The target is a thioesterase domain-containing protein. The site addressed by this antibody Fv spans a helix near the target's N-terminus, a nearby strand and adjoining loops, where acidic side chains lie among small hydrophobic patches.

Target sequence: MTVMTAAAIEEFLDEVFPQRQGTIEGVDEMRATMSLAIEDEHLRPGSCVSGPTLMGLADVCLYVAILAQVGPEPMAVTTDLNCHFLRRARGDRDLIANARIVKLGRRLAVGEVQLFSAGEEAPVALVTATYALPDGD

Starting Fv: VH: QVQLVQSGAEVKKPGASVKVSCKASGYNFRYYLMHWVRQAPGQGLEWMGRILPYIGIKKYAPRLQDRVTMTRDTSTSTVYMELSSLRSEDTAVYYCARDNDGRDYGIAYWGQGTTVTVSS VL: DVVMTQSPLSLPVTLGQPASISCKSSQSLEFRRGRYLLNWFQQRPGQSPRRLIYEASKRDSGVPDRFSGSGSGTDFTLKISRVEAEDVGVYYCMQVGKNQDTFGQGTRLEIK

Co-folded model of the target and the binder:
């Protein structure tokens, strides 16, 4: 069960993180999906999606999954992110991120994110990440 | 169960303001968008705006942005819509409506409506 | 601004027969990956609106399967396969936008 809708999270992030990239496709219990339309700024030489773009979308997508579970937390911060680049990320289609929270504790949330070139079944990257959550009120 | 209970009917003169309340229960009030939609007699639905109560950020329909103000009181789980410089064409039923659950975009839960009559 | 146009505005239907309502937008409603943020609402006489369809084609919980939505791009349709007496009311499409939502004008469904 989620406590924020995708629409409410979009409005929250427009205020506290307006420079984020990607669009929330949906949220569900312990899960979120985002997409990013790829532009020239996201590419590296060879016209593939860059590592920083892949990691950035993965980071935001896990944050979205966390917000959907715990509500607005503007002070939540990424403390660890590990990315395995598995295949070429195509620059000619959208980038898709699927996040899953693996562990949601009082102070830490741990999750994984798979990244895909839209329309392809094999992931282009696999990310694990940890967020620090501030102590509750 | 989500409940949205609105304040009672109002009669106003042109040039006045009206403030309609919507008290929410059955969910975490601060975390969901609340919309306002109005319906003039015999007319269709008109979206007026929405507010996220947690931080008070709002978006208003461009047609109304100069006259509408949406606020909230988190201690009473209540959203307010104030419409100023009333005209006879503002005569309508005013609805509050909550954002959907979880997985989709749009409006899912509606209040009972508040009739506002503007007559000279 | 997105303009939503419904047709017909008035739809008399014989009980038990199908009904079809069109909704057109002034610009594509594609959200991402073939998803369209287009909702359909029913408003029975004297009642608040009720959502029937979201994302153009997905039925909301508790909505009878005689209601179906379809369409893509700018053209959308709500169908009732077999109209029942309780279906009398006004039907609205609504687009969901980043900065505003927009309703169509409504289609009044009546039993003739």
């Amino acid at each position: 069960m989620t406590v924020m809708t995708a629409a409410a999270i979009e409005e929250f992030l427009d205020e506290v993180f307006p420079q984020r990239q990607g669009t929330i496709e949906g949220v569900d219990e312990m899960r979120a999906t985002m997409s990013l339309a790829i532009e020239d700024e996201h590419l590296r030489p060879g016209s593939c999606v860059s590592g920083p773009t892949l990691m950035g979308l993965a980071d935001v997508c896990l944050y979205v999954a966390i917000l959907a579970q715990v509500g607005p937390e503007p002070m939540a911060v990424t403390t660890d992110l590990n990315c395995h680049f598995l295949r070429r990320a195509r620059g000619d289609r959208d980038l898709i991120a699927n996040a899953r929270i693996v562990k949601l504790g009082r102070r830490l949330a741990v999750g994984e994110v798979q990244l895909f070139s839209a329309g392809e079944e094999a992931p282009v990257a696999l990310v694990t990440a940890t967020y620090a959550l501030p102590d509750g009120d | 169960q989500v409940q949205l209970v609105q304040s009672g009917a109002e009669v106003k003169k042109p040039g006045a303001s009206v403030k309609v309340s919507c008290k929410a229960s059955g969910y975490n009030f601060r975390y969901y968008l609340m919309h306002w939609v109005r319906q003039a007699p015999g007319q269709g639905l008109e979206w007026m705006g929405r507010i996220l109560p947690y931080i008070g950020i709002k978006k208003y329909a461009p047609r109304l942005q100069d006259r509408v103000t949406m606020t909230r009181d988190t201690s009473t789980s209540t959203v307010y819509m104030e419409l100023s410089s009333l005209r006879s064409e503002d005569t309508a039923v005013y609805y509050c409506a909550r954002d959907n659950d979880g997985r989709d975009y749009g409006i899912a839960y509606w209040g009972q409506g508040t009739t506002v009559t503007v007559s000279s | 601004d997105v303009v939503m146009t419904q047709s017909p505005l008035s739809l008399p239907v014989t009980l038990g027969q199908p009904a079809s309502i069109s909704c057109k937008s002034s610009q594509s409603l594609e959200f991402r990956r073939g998803r369209y943020l287009l909702n359909w609402f029913q408003q029975r006489p004297g009642q608040s609106p009720r959502r029937l369809i979201y994302e153009a084609s997905k039925r909301d919980s508790g909505v009878p399967d005689r209601f179906s939505g379809s369409g893509s791009g700018t053209d959308f349709t709500l169908k009732i396969s077999r109209v029942e007496a309780e279906d009398v009311g006004v039907y609205y499409c609504m687009q969901v936008g980043k900065n505003q939502d927009t309703f169509g004008q409504g289609t009044r469904l009546e039993i003739k």

Nothing here was measured; the structures and outcomes alike come from computational prediction. Residues are numbered sequentially along each chain, not by an antibody scheme. Each variant is made from, and compared with, the reference, meaning the best design so far.

## Heavy-chain Gly102Glu

Gly102Glu, in CDR-H3, is predicted to be damaging. The glycine only grazes target Thr2, Thr5, Ala6 and Val27, and with glutamate the complex cannot be placed reliably. The loop may have little room for a side chain here, or may need the backbone freedom of glycine. The starting design remains the reference.

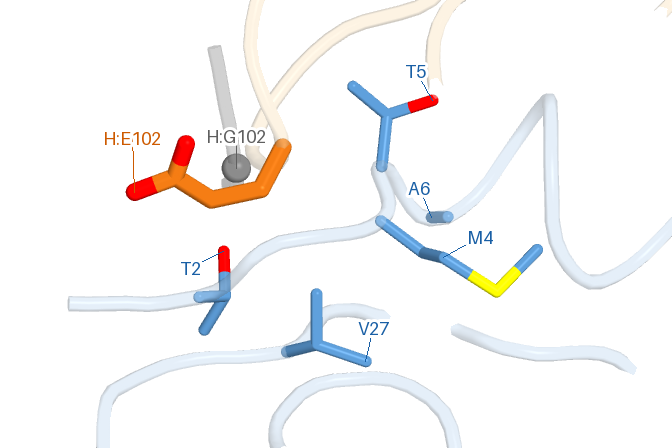
Heavy-chain Gly102Glu, with the old residue in gray, the new one in orange and target Thr2, Met4, Thr5, Ala6 and Val27 in blue. Here and below, any dashes link polar atoms that lie close in one sampled model; only those that persist from model to model count as bonds in the text.

## Heavy-chain Lys59Arg

The calculation disfavors Lys59Arg in CDR-H2. Lysine lies against target Glu11 and forms salt bridges with both Glu11 and Asp14, whereas the arginine variant has no dependable binding geometry. Since the charge is unchanged, the likely difficulty is fitting a longer side chain with a broad, flat tip between these acids. Lysine stays.

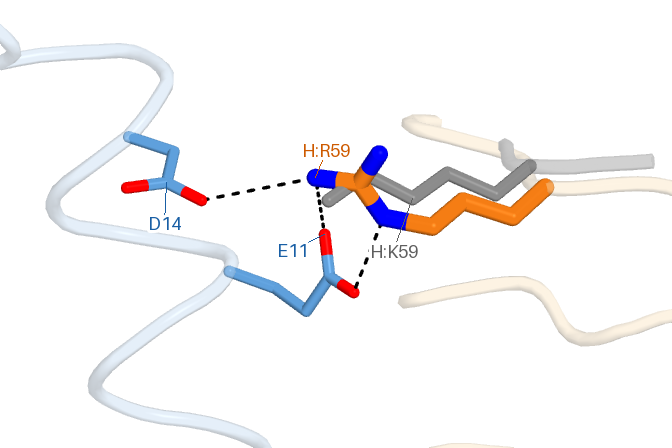
Heavy-chain Lys59Arg beside target Glu11 and Asp14.

## Heavy-chain Tyr105Arg

Tyr105Arg, in CDR-H3, scores below the reference. Tyrosine rests on target Ala6 and Ala7 and hydrogen-bonds to the backbone of Ile24, linking the helix and the strand. The variant's placement is uncertain, which suggests that arginine cannot make up for those contacts in this sequence. The mutation is not kept.

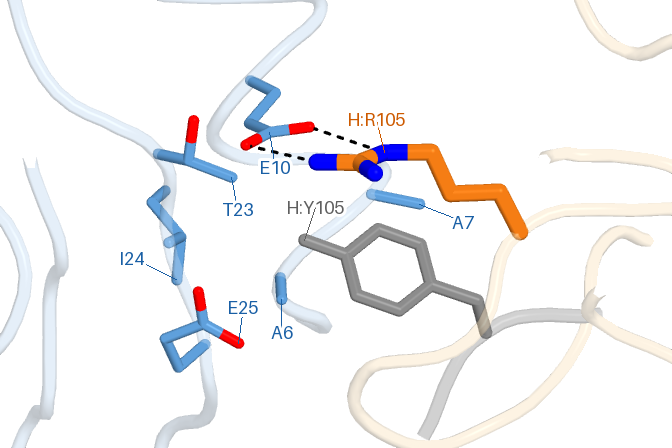
Heavy-chain Tyr105Arg among target Ala6, Ala7, Glu10 and Ile24.

## Light-chain Lys98Thr

Lys98Thr in CDR-L3 is a predicted loss. Lysine pairs with target Asp14, although it also sits near the like charge of target Arg20. Short, neutral threonine can make no salt bridge, and no convincing complex emerges. The attraction apparently outweighs the repulsion, and lysine is retained.

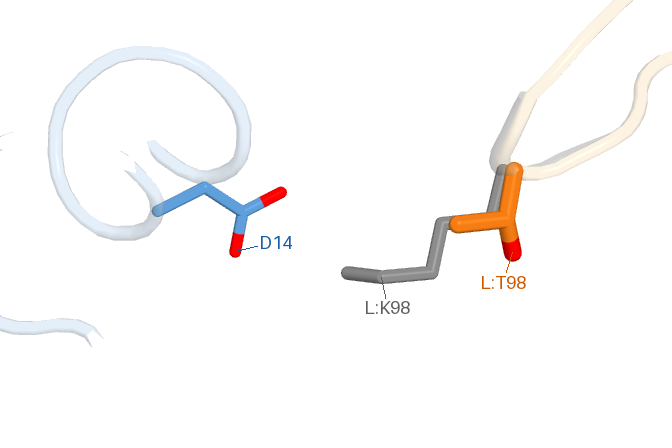
Light-chain Lys98Thr with target Asp14.

## Heavy-chain Tyr31Phe

Tyr31Phe, in CDR-H1, is predicted to be tolerated, scoring about level with the reference. Both rings cover target Val3, Met4, Gly71 and Pro72. This largely nonpolar patch seems to use the ring and gain little from the hydroxyl. With no clear advantage to the change, the reference keeps tyrosine.

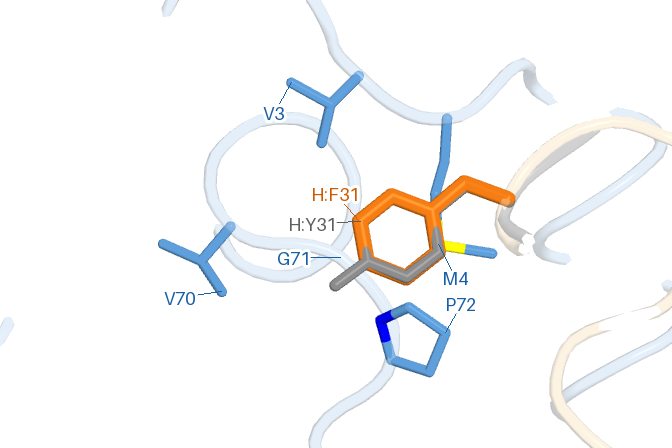
Heavy-chain Tyr31Phe against target Val3, Met4, Gly71 and Pro72.

## Heavy-chain Tyr54Phe

Tyr54Phe in CDR-H2 is inferior by the score. Tyrosine lies against target Phe12 and Pro72, and although phenylalanine preserves the ring, the variant cannot be positioned with confidence. The hydroxyl has no identified hydrogen bond to the target, so the contacts do not explain the loss. Tyrosine remains.

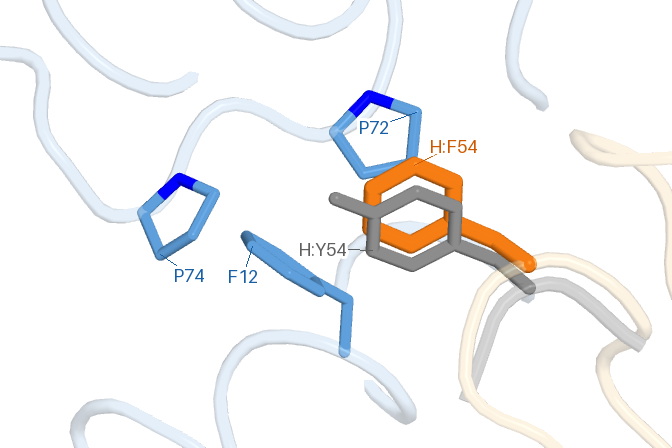
Heavy-chain Tyr54Phe near target Phe12, Pro72 and Pro74.

## Heavy-chain Tyr105Val

Tyr105Val is disfavored by the calculation and is set aside. Valine's short, nonpolar side chain cannot reproduce tyrosine's hydrogen bond to the backbone of target Ile24, and may cover Ala6 and Ala7 less well. No reliable complex is available to check this, but reach and a polar tip probably matter at this CDR-H3 position.

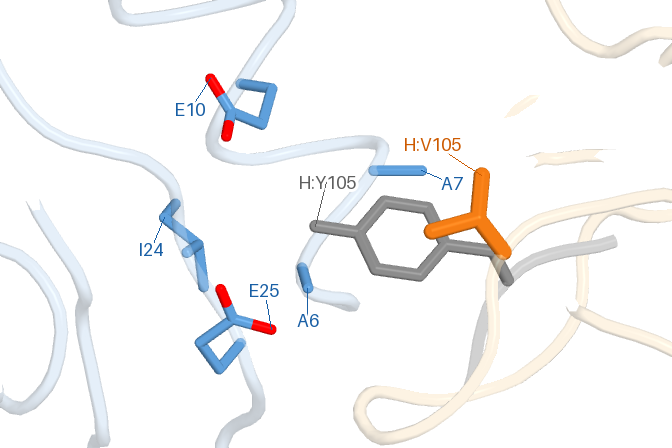
Heavy-chain Tyr105Val with target Ala6, Ala7, Glu10 and Ile24.

## Heavy-chain Ile55Leu

Ile55Leu, in CDR-H2, is a predicted gain. Isoleucine touches target Phe12 and Glu15, while leucine touches only Phe12. Moving the branch point away from the backbone may suit the aromatic ring better, or spare the charged glutamate a greasy neighbor. This variant becomes the reference.

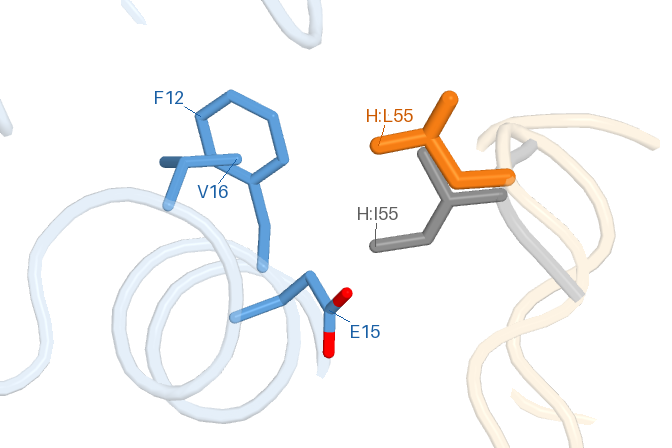
Heavy-chain Ile55Leu beside target Phe12, Glu15 and Val16.

## Heavy-chain Leu33Lys

Leu33Lys in CDR-H1 scores far below the new reference. Leucine sits on the target helix at Ala7, Ala8 and Glu11, and the lysine variant has no trustworthy placement. Although lysine could in principle pair with target Glu11, heavy-chain Arg50 and Lys59 already do so. Burying another charge against the alanines is probably costly, and leucine stays.

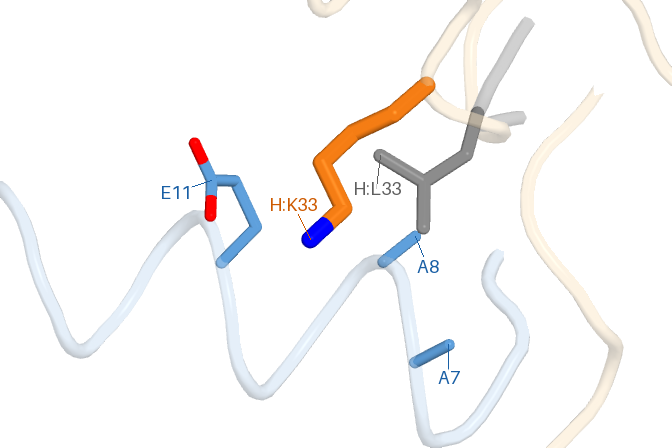
Heavy-chain Leu33Lys facing target Ala7, Ala8 and Glu11.

## Heavy-chain Gly102Ile

Gly102Ile is predicted to be severely damaging. Glycine makes only glancing contact near target Thr5 and Ala6, and with isoleucine the arrangement of the complex becomes uncertain. A side chain that branches right beside the backbone may crowd the target or distort CDR-H3. The reference is unchanged.

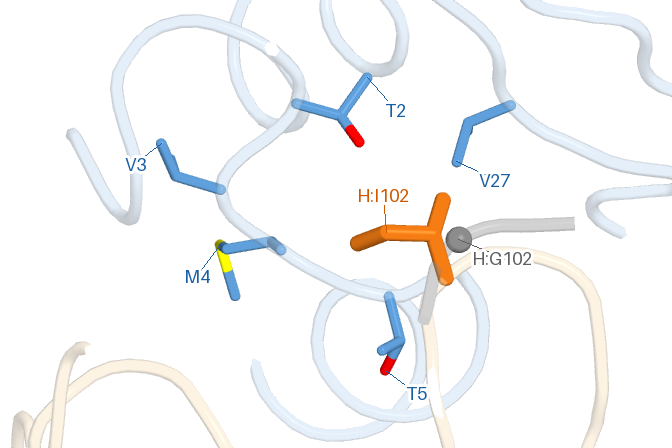
Heavy-chain Gly102Ile near target Thr2, Val3, Met4, Thr5 and Val27.

## Heavy-chain Leu33His

Leu33His brings a large predicted loss and is not carried forward. Leucine's fit against target Ala7, Ala8 and Glu11 gives way to a complex that cannot be modelled reliably. Histidine is rigid and polar, so together with the lysine result this points to a preference for an aliphatic side chain over the alanine methyl groups.

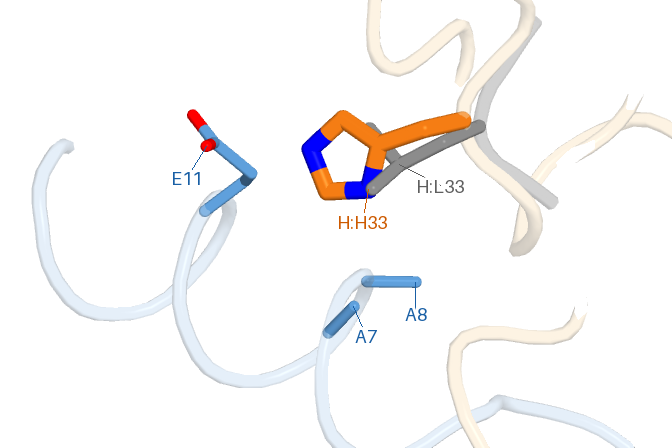
Heavy-chain Leu33His, overlaid on the reference's pose, with target Ala7, Ala8 and Glu11.

## Heavy-chain Tyr54Gly

The calculation strongly disfavors Tyr54Gly. The ring that covers target Phe12 and Pro72 disappears, and no well-defined complex remains. Lost packing and a more flexible CDR-H2 could both contribute, which would explain why the penalty is larger than with phenylalanine. Tyrosine is kept.

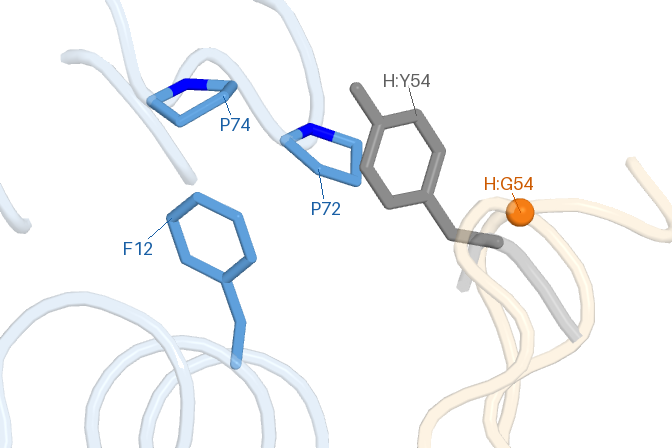
Heavy-chain Tyr54Gly with target Phe12, Pro72 and Pro74.

## Heavy-chain Arg103Asn

Arg103Asn, in CDR-H3, scores far above the reference. Arginine forms a salt bridge with target Asp28; asparagine instead nestles against Gly26 and Val27 and hydrogen-bonds to the Val27 backbone.

Other heavy-chain contacts shift too. Gly102 gains a backbone-to-backbone hydrogen bond with target Ala6, Tyr105 reaches target Glu10, and Ile57 meets target Phe12. Meanwhile, Tyr32 loses its packing against target Val3, as does Asp99 against target Thr5. The shorter side chain plausibly lets the loop settle closer to the strand, more than repaying the lost salt bridge. The new reference carries both Ile55Leu and Arg103Asn.

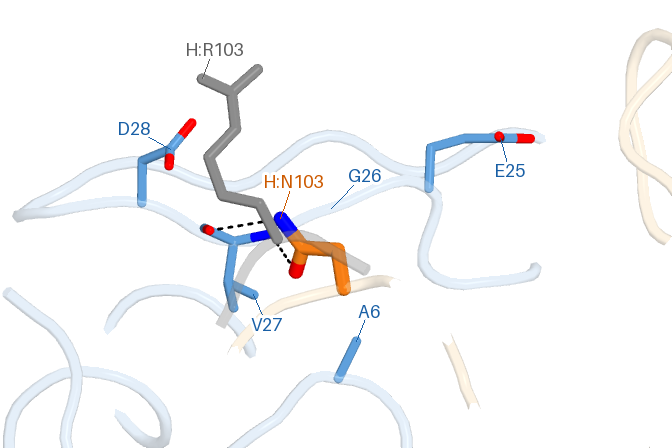
Heavy-chain Arg103Asn alongside target Ala6, Gly26, Val27 and Asp28.

## Heavy-chain Tyr105Arg with Leu55 and Asn103

Made in this reference, Tyr105Arg is predicted to be advantageous. Arginine keeps the contact with target Ala7 and the hydrogen bond to the Ile24 backbone, gives up Ala6, and turns simple packing against Glu10 into a salt bridge. Heavy-chain Asp99 loses its hydrogen bond to target Thr5.

The same mutation is disfavored in the starting design, so its effect depends on the intervening changes. Nearby Asn103 is the likelier cause, since it brings position 105 against target Glu10 and removes a positive charge from the loop, though a role for Leu55 is not excluded. Arg105 joins the reference.

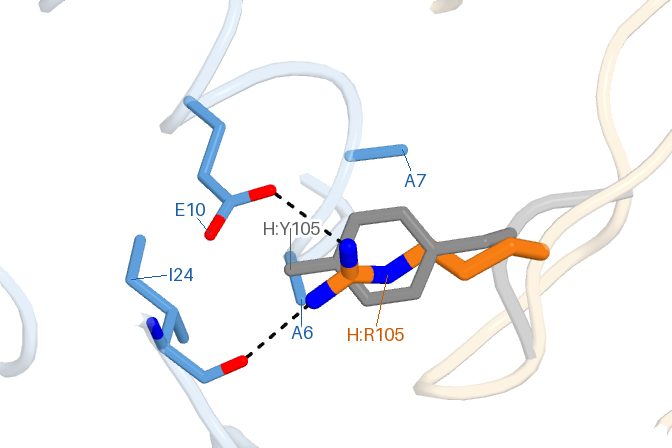
Heavy-chain Tyr105Arg beside target Ala6, Ala7, Glu10 and Ile24.

## Heavy-chain Gly102Glu with Leu55, Asn103 and Arg105

Gly102Glu is inferior by the score in this setting too. Glycine lightly brushes target Thr5 and Ala6, while glutamate only skims Thr5. The added charge finds no partner on the target, so there seems to be nothing to offset any strain on the loop. Glycine stays.

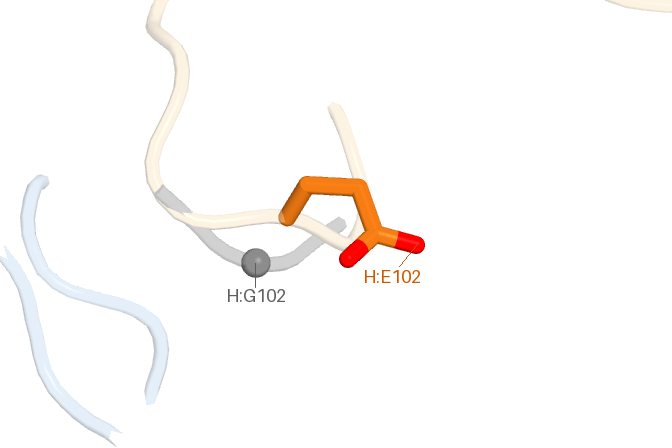
Heavy-chain Gly102Glu, with no target residue near enough to be drawn.

## Heavy-chain Gly102Leu

Gly102Leu is a predicted loss. Leucine preserves the backbone hydrogen bond with target Ala6 and adds packing against Thr2 and Val27. However, heavy-chain Leu33 loses touch with target Ala8, and light-chain Lys98 is no longer close to target Arg20. These changes hint that the Fv shifts to make room, at a cost greater than the new contacts repay. The mutation is dropped.

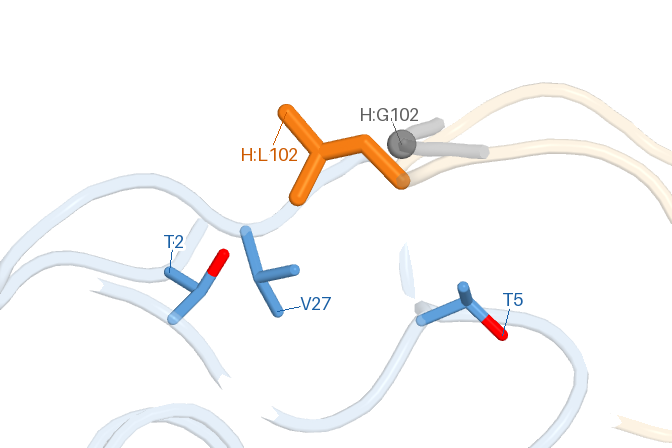
Heavy-chain Gly102Leu among target Thr2, Thr5 and Val27.

## The resulting design

The best design carries heavy-chain Ile55Leu, Arg103Asn and Tyr105Arg, with the light chain unchanged. It scores far above the start, and its interface is predicted with confidence.

Final Fv: VH: QVQLVQSGAEVKKPGASVKVSCKASGYNFRYYLMHWVRQAPGQGLEWMGRILPYLGIKKYAPRLQDRVTMTRDTSTSTVYMELSSLRSEDTAVYYCARDNDGNDRGIAYWGQGTTVTVSS VL: DVVMTQSPLSLPVTLGQPASISCKSSQSLEFRRGRYLLNWFQQRPGQSPRRLIYEASKRDSGVPDRFSGSGSGTDFTLKISRVEAEDVGVYYCMQVGKNQDTFGQGTRLEIK

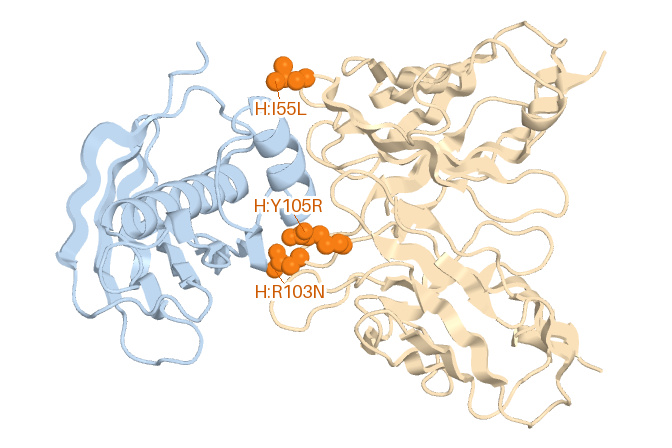
The whole final complex, with the target in pale blue, the Fv in pale orange and the side chains that differ from the start as orange spheres.

The predictions favor a binder that covers the target's nonpolar patches and places positive charges precisely against its acids. On the heavy chain, aliphatic Leu33 suits target Ala7 and Ala8, and either tyrosine or phenylalanine at 31 suits the patch around target Val3 and Pro72. Heavy-chain Leu52, Tyr54 and Ile57 surround target Phe12, with leucine preferred to isoleucine at neighboring position 55.

Along the helix, heavy-chain Arg50, Lys59 and Arg105 and light-chain Lys98 meet target Glu10, Glu11 and Asp14. Light-chain Arg32 and Arg35 pair with target Glu25, though no variant tests them. At the strand, the calculation favors backbone hydrogen bonds from a short, polar heavy-chain Asn103 and a long donor at 105, where arginine beats tyrosine only in the design already carrying Leu55 and Asn103.

On the heavy chain, the predictions argue against replacing Gly102, putting a polar or charged residue at 33, trimming Tyr54, shortening 105 to valine or exchanging Lys59 for arginine. On the light chain, they argue against giving up the charge of Lys98.